The target is a zinc/iron-chelating domain-containing protein from Thermofilaceae.

Target sequence: MNNSRSRFKPFSEINVFEHEKCLTCGLCCRGTEMVLTPSDIVRLEALGFKRDLFVEVRGGLPRLRNINGHCVFFDERSGRCLVYPQRPTGCRVYPLVFDEEKGVTFDRECPLSAEFSARKHEVVQAVAELEKILKELERSYGYRVNWKLFSATSRRLT

Starting minibinder sequence: QVLSEEQFDELLRYFREEGQTEDAAELEEAQAAYRAGDADSGLQIYFRLLANLYFRGDASSEVPAAYLNQ

Folding the sequences together gives this model.
Amino acid sequence: MNNSRSRFKPFSEINVFEHEKCLTCGLCCRGTEMVLTPSDIVRLEALGFKRDLFVEVRGGLPRLRNINGHCVFFDERSGRCLVYPQRPTGCRVYPLVFDEEKGVTFDRECPLSAEFSARKHEVVQAVAELEKILKELERSYGYRVNWKLFSATSRRLT
Amino acid sequence: QVLSEEQFDELLRYFREEGQTEDAAELEEAQAAYRAGDADSGLQIYFRLLANLYFRGDASSEVPAAYLNQ
């Protein structure tokens, strides 16, 4: 292995909720509202994707762009995410999401949400990762998180 | 939000230099669709070809630096 490429390392961290069906499901990619952290954007740019082609600001936050009703990285031909190994961190913790009114909750549009919600070890990990995502959003974009709501609702799930 | 001619040309040059004639032809179709106003179709093809380049695991020395994980 040639060390001249050692500064190029793929994102391989954090597979909180995993299921074989997720590789071909694609439901979370339809009409996505997924928010992108600066780290997500930099990681995807390192693959050669220009940010203004996959980032769209909606509701004051940078989010995955949709084309024809689905995420720009969803491949209609194969039914797969083009960047699955490097997908945004929010996609890795999905279906656990933070809703500004409901707090930490499982997105019922995911057909595996009931199964994942029962995996309490993974739920604890996903809550921790979601907290890191939200802190990065606060630090980077001035997004204000209702941390009392976060704490109250996450305790109910763990 | 606009895919530039320079982005098409850079990737197209790579495919042609590497002898990947099928990928080059498909990228030309994406470029033509983009120019004709079917930007979503053109973008989808461009993104698929770019993703295939990275996730094939074949990162040659001829791949432009912008297509390597940094």

All structures and effects on binding here are computed predictions, plausible but not measured.

## Mutant 1: Q44Y

Binder Q44, in helix 3, only grazes a target loop region that includes I67, H70, V72 and F74. With Q44Y, binding is expected to decrease relative to the starting design. The mutant cannot be placed on the target reliably, so its contacts are unknown. A rigid tyrosine ring may be too bulky here. Q44 stays.

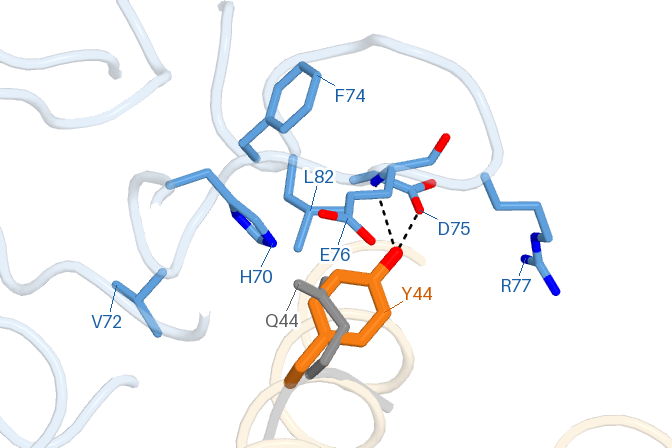
Q44Y beside target H70, V72, F74 and E76, with the old side chain gray, the new one orange and target residues blue. Here and below, any dashes link polar atoms that lie close in one sampled model; the text counts only contacts that most of the models share.

## Mutant 2: L50Q and N69Q

Binder L50, in helix 3, rests on target F49, while binder N69, in helix 4, just brushes target A46. In the modelled complex, this mutant binds far more favorably than the starting design.

Binder Q50 still lies against target F49, adds contact with G48 and hydrogen-bonds to the backbone of L47. Binder Q69 has no lasting contact. The binder shifts: its E29 replaces E26 in a salt bridge with target R77, and its Y54 reaches target F8. Glutamine's ability to pack with its stem and bond with its amide probably helps at position 50, though neither mutation is tested alone. Both are carried forward.

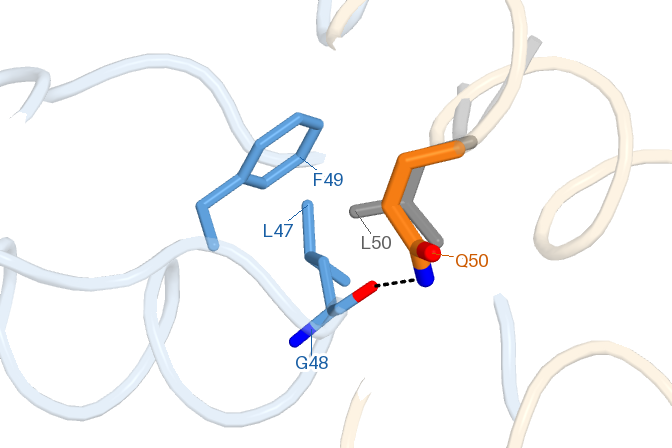
L50Q beside target L47, G48 and F49.

## Mutant 3: Q44L and Y54F

Binder Q44 now hydrogen-bonds to the backbone of target F74, and binder Y54, further along helix 3, lies against target F8 and L47. Should the binder carry Q44L and Y54F, its affinity is predicted to hold steady.

The leucine trades the hydrogen bond for packing against target I67, H70 and V72, while binder L43 loses target V72. The phenylalanine keeps the tyrosine's partners. Gains and losses may roughly cancel, and neither mutation is kept.

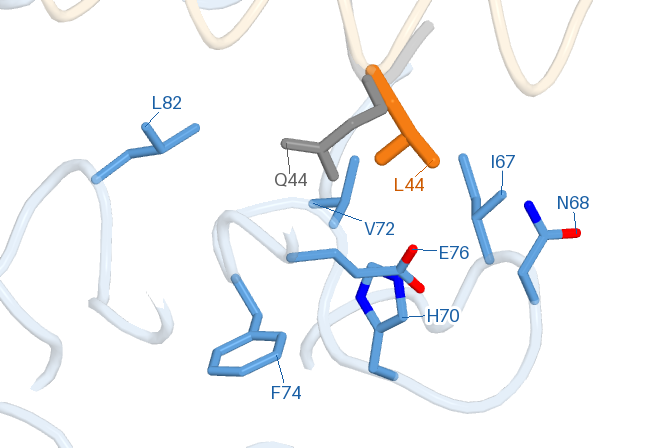
Q44L among target I67, H70, V72 and F74.

## Mutant 4: Y54F and F55Q

Binder Y54 touches target F8 and L47, and its helix 3 neighbor F55 nestles among target F8, V83, P85 and Q86. The computed binding call for this pair is a loss.

The new phenylalanine keeps only target L47, and binder Q55 merely skims target L82. Binder Q50 moves its hydrogen bond from the backbone of target L47 to that of G48. Lost packing around target F8 and P85 is a likely cause, but this mutant cannot separate the two mutations. Both are dropped.

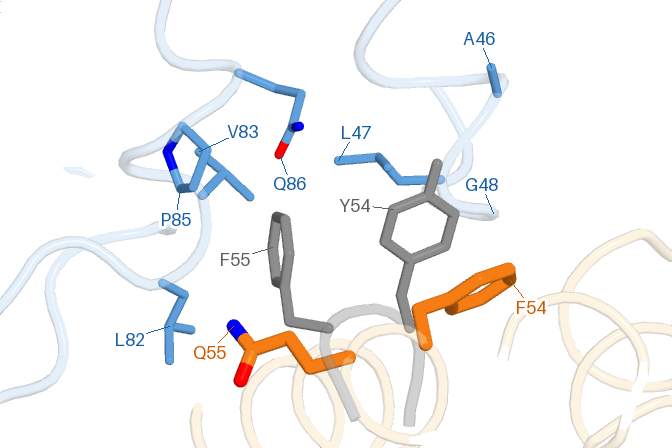
Y54F and F55Q near target L47, L82, V83, P85 and Q86.

## Mutant 5: F47I and D58S

Binder F47, in helix 3, sits in a hydrophobic pocket of target F49, L53, F54, V72 and F73. Binder D58, in a loop, has marginal contact with target R7. With F47I and D58S, binding is expected to decrease relative to the best design so far.

The isoleucine misses target L53 and F54, and the serine has no stable partner. Some packing appears elsewhere, but binder E29 loses target R77 and binder Y54 loses target F8. The smaller, branched isoleucine probably underfills the pocket, although D58S may contribute. Neither is kept.

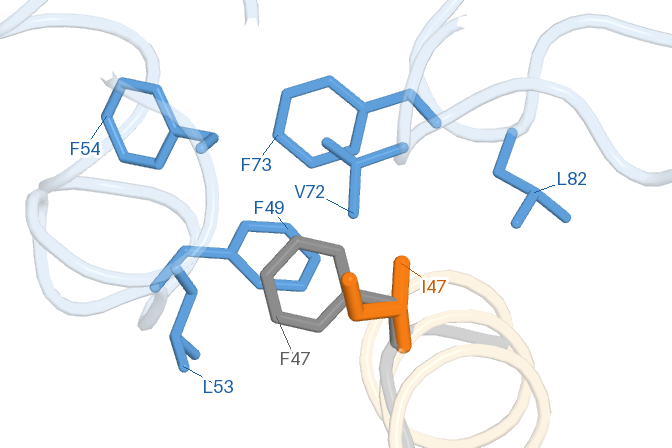
F47I among target F49, L53, F54, V72 and F73.

## Mutant 6: F55Q

Binder F55, which contacts target F8, V83, P85 and Q86, now changes alone. In the modelled complex, F55Q binds less favorably than the best design so far.

The glutamine again only skims target L82, and the hydrogen bond from binder Q50 again moves to target G48. The loss therefore does not require Y54F. A flexible polar side chain seems a poor substitute for a ring on this largely nonpolar patch. F55 stays.

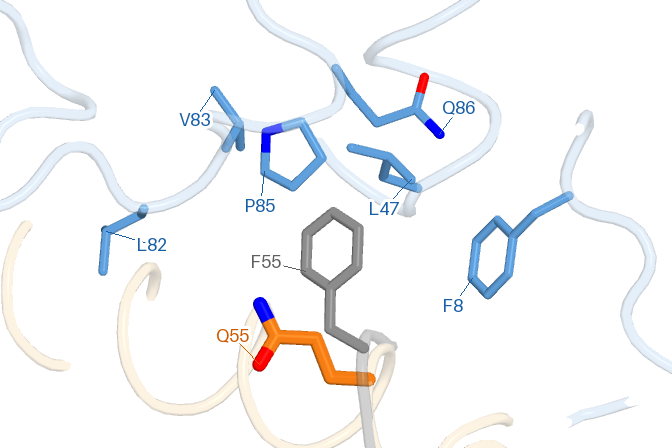
F55Q near target F8, L82, V83, P85 and Q86.

## Mutant 7: L27I

Binder L27, in helix 2, has no consistent contact with the target. Should the binder carry L27I, its affinity is predicted to rise.

The isoleucine has no consistent contact either, but other binder residues gain some. E26 forms a salt bridge with target R77, Y54 hydrogen-bonds to the backbone of target R7, and F55 reaches target L47, while binder V2 leaves target L53. The altered branching may adjust how the binder's helices sit together, an indirect effect that the contacts cannot confirm. L27I joins L50Q and N69Q in the best design so far.

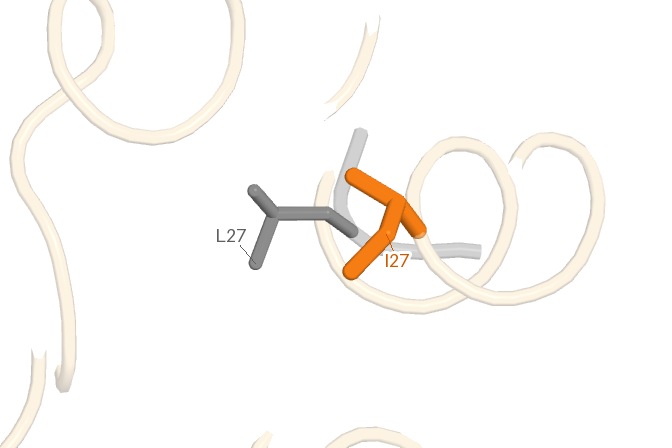
L27I, with no target residue near enough to be drawn.

## Mutant 8: E29R and F55Q

Binder E29, in helix 2, forms a salt bridge with target R77, and binder F55 covers target F8, L47, V83, P85 and Q86. The predicted binding call for this pair is a large loss.

Binder R29 puts a positive charge beside target R77. Binder Q55 hydrogen-bonds to the backbone of target L82 but lacks the ring's packing, and binder Y54 and E62 lose contacts with target R7. Charge repulsion and lost packing plausibly add up. Both mutations are dropped.

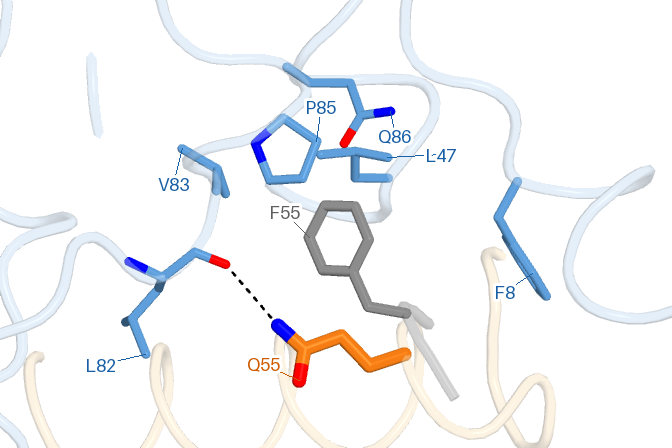
F55Q in the double mutant, with target F8, L47, L82 and P85.

## Mutant 9: F47L

Binder F47 spans target F49, L53, F54, V72 and F73. Once it becomes leucine, binding is expected to decrease sharply relative to the best design so far.

The leucine touches only target F49, and binder Y54 and E62 lose contacts with target R7. Being hydrophobic is apparently not enough, and the pocket seems to need the reach and flat face of the ring. F47 stays.

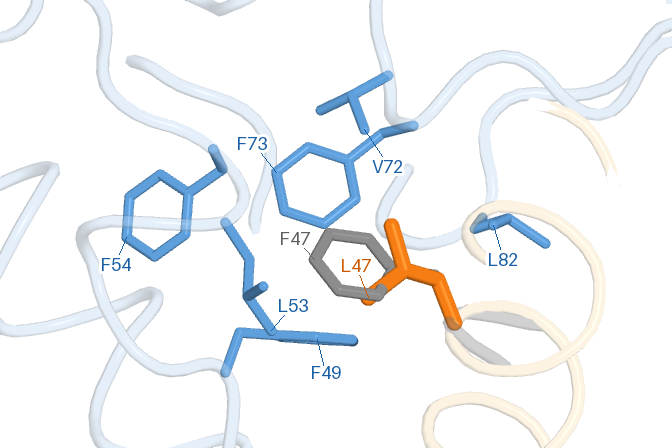
F47L among target F49, L53, F54, V72 and F73.

## Mutant 10: E29I and R48F

Binder E29 pairs with target R77. Binder R48, in helix 3, forms a salt bridge with target D75 and lies against target L82 and R77, despite sharing the latter's charge. As modelled, this mutant binds far less favorably than the best design so far.

No trustworthy arrangement of the complex emerges, so there are no new contacts to read. Neither hydrophobic replacement can form a salt bridge, which may explain the result, but their separate effects are unknown. Neither is kept.

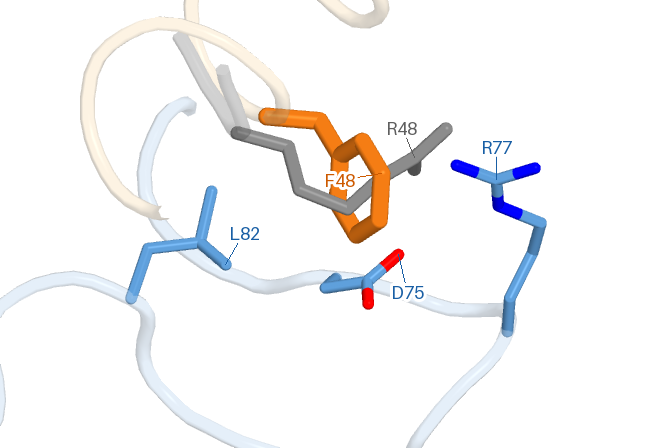
R48F near target D75, R77 and L82.

## Mutant 11: Y54F and F55Q

This pair is now made in the design carrying L27I. Here binder Y54 hydrogen-bonds to the backbone of target R7 and touches R7, F8 and L47, while binder F55 covers target F8, L47, V83, P85 and Q86. Should the binder carry both mutations, its affinity is predicted to fall steeply.

The new phenylalanine contacts target R5, F8 and L47 but has no hydroxyl for the hydrogen bond. Binder Q55 only grazes target R5 and L82, and binder Q50 switches its bond to target G48. A new backbone hydrogen bond from binder Q70 to target K50 apparently cannot offset these changes. Both mutations are dropped.

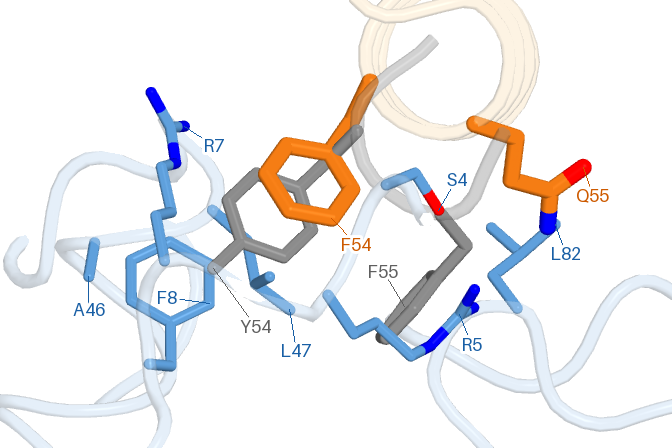
Y54F and F55Q near target R5, R7, F8, L47 and L82.

## Mutant 12: F55M and E62W

Binder F55 occupies the patch around target F8 and P85, and binder E62, in helix 4, lies against target R7 in a salt bridge. The computed binding call for F55M with E62W is a large loss.

The methionine keeps only target P85, and the tryptophan finds no lasting partner. In helix 4, binder A65 and L68 also lose target G48 and L53, respectively. Reduced packing and the missing charge pair could each contribute. Neither mutation is kept.

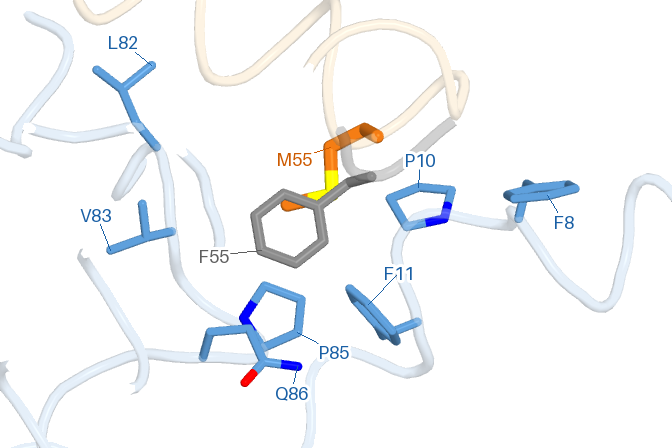
F55M near target F8, V83, P85 and Q86.

## Mutant 13: F55Q

Binder F55, against target F8, L47, V83, P85 and Q86, changes alone in the design carrying L27I. With F55Q, binding is expected to decrease greatly relative to the best design so far.

The glutamine retains only target F8. Binder E62 loses its salt bridge with target R7, and binder A65 leaves target G48. This suggests that the ring both covers its own patch and helps to position nearby contacts. F55 stays.

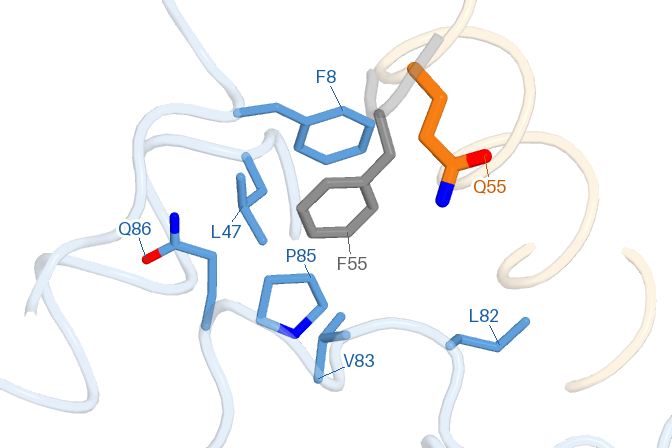
F55Q with target F8, L47, V83, P85 and Q86.

## Mutant 14: Q44L

Binder Q44 now hydrogen-bonds to the backbone of target F74 and E76. In the modelled complex, Q44L binds less favorably than the best design so far.

As in mutant 3, the leucine settles against target I67, H70 and V72 while binder L43 loses V72. Some contacts with target R7 also go. The earlier exchange may have been even because the glutamine had less hydrogen bonding to give up, though Y54F was also present then. Q44 stays.

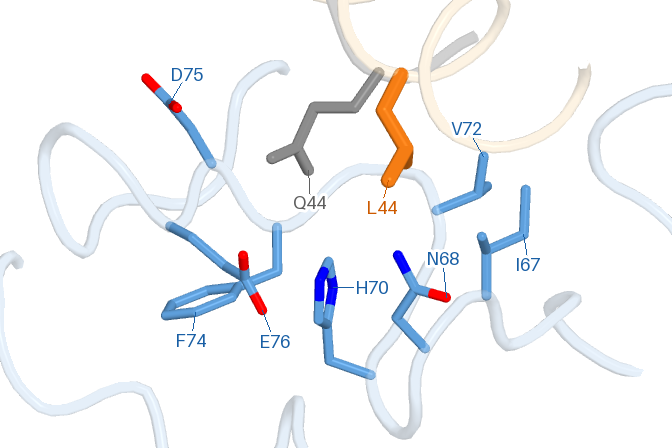
Q44L among target I67, H70, V72, F74 and E76.

## Mutant 15: F47M

Binder F47 fills the pocket of target F49, L53, F54, V72 and F73. Should the binder carry F47M, its affinity is predicted to fall.

The methionine reaches all of these except target F54, and binder E62 loses its salt bridge with target R7. The drop is milder than with leucine, perhaps because a longer, flexible chain fills more of the ring's space. F47 stays.

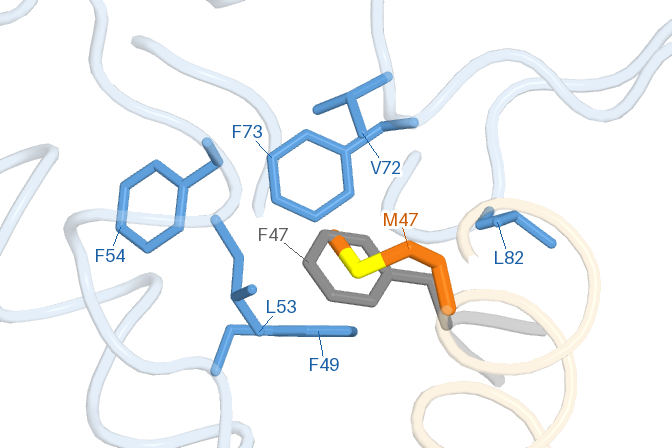
F47M among target F49, L53, F54, V72 and F73.

## Mutant 16: Q7E

Binder Q7, in helix 1, makes no sustained contact with the target. The predicted binding call for Q7E is a large loss.

The glutamate makes none either, yet binder A65 and L68 lose their packing against target G48 and L53. The added charge might disturb the binder's own helix arrangement, but the contacts do not explain so large an effect. Q7 stays.

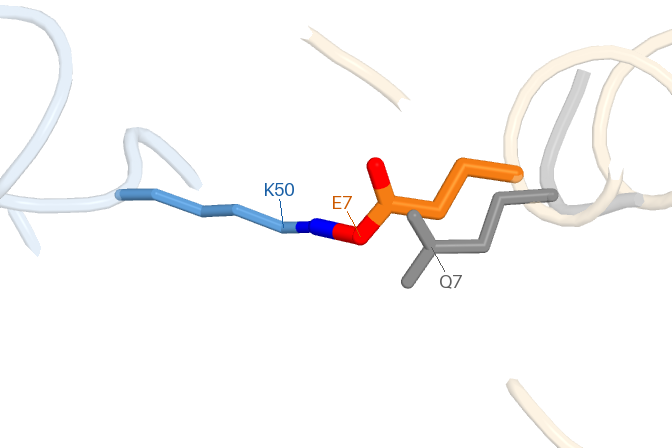
Q7E near target K50, with the old binder overlaid on the new pose.

## Mutant 17: Q31R

Binder Q31, in helix 2, has no regular partner on the target. In the modelled complex, Q31R binds far less favorably than the best design so far.

The arginine also lacks a partner, but the binder shifts, its Y54 losing target R7 and its F55 losing target F8. Why the mutation causes this shift is unclear. Q31 stays.

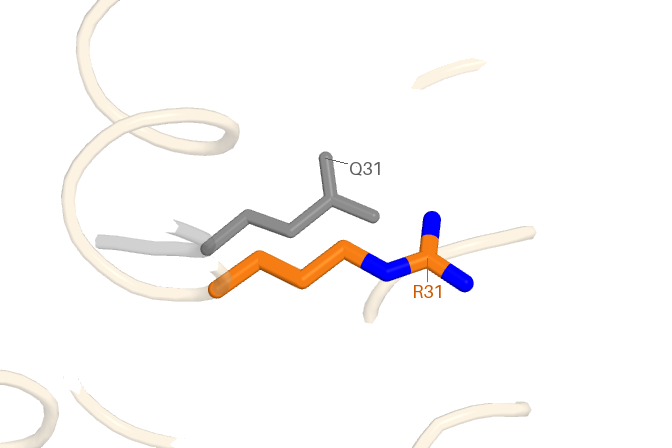
Q31R, with no target residue near enough to be drawn.

## The resulting design

The overall best is mutant 7, which carries L27I, L50Q and N69Q. It is predicted to bind far better than the starting design, and its interface is modelled with confidence.

Final sequence: QVLSEEQFDELLRYFREEGQTEDAAEIEEAQAAYRAGDADSGLQIYFRLQANLYFRGDASSEVPAAYLQQ

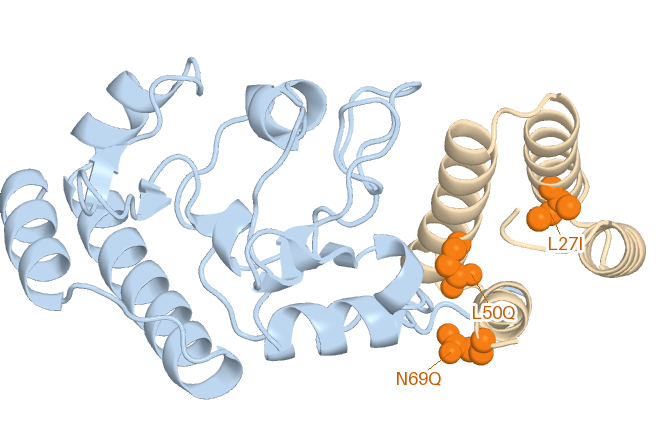
The whole final complex, with the target pale blue, the binder pale orange and the side chains changed by L27I, L50Q and N69Q as orange spheres.

The predictions favor an interface built on binder helix 3, with phenylalanine at positions 47 and 55. The first fills the pocket of target F49, L53, F54, V72 and F73, and the second covers target F8, L47, V83, P85 and Q86. Binder D40, L43 and A51 add packing around them, as do A65 and L68 from helix 4.

Beside these rings, the predictions favor side chains that hydrogen-bond to the target's backbone: binder Q44 to target F74 and E76, binder Q50 to target L47, and binder Y54 to target R7. They also favor complementary charges, with binder E26 and E29 facing target R77, binder R48 facing target D75, and binder E62 facing target R7. The case for Q50, Y54 and these charges is less direct, since none is mutated alone.

The changes to avoid are aliphatic replacements at binder position 47, glutamine at 55, tyrosine at 44, and probably removal or reversal of the paired charges. Binder positions off the interface also need care: the predictions favor isoleucine at 27, but strongly disfavor the new charges of Q7E and Q31R.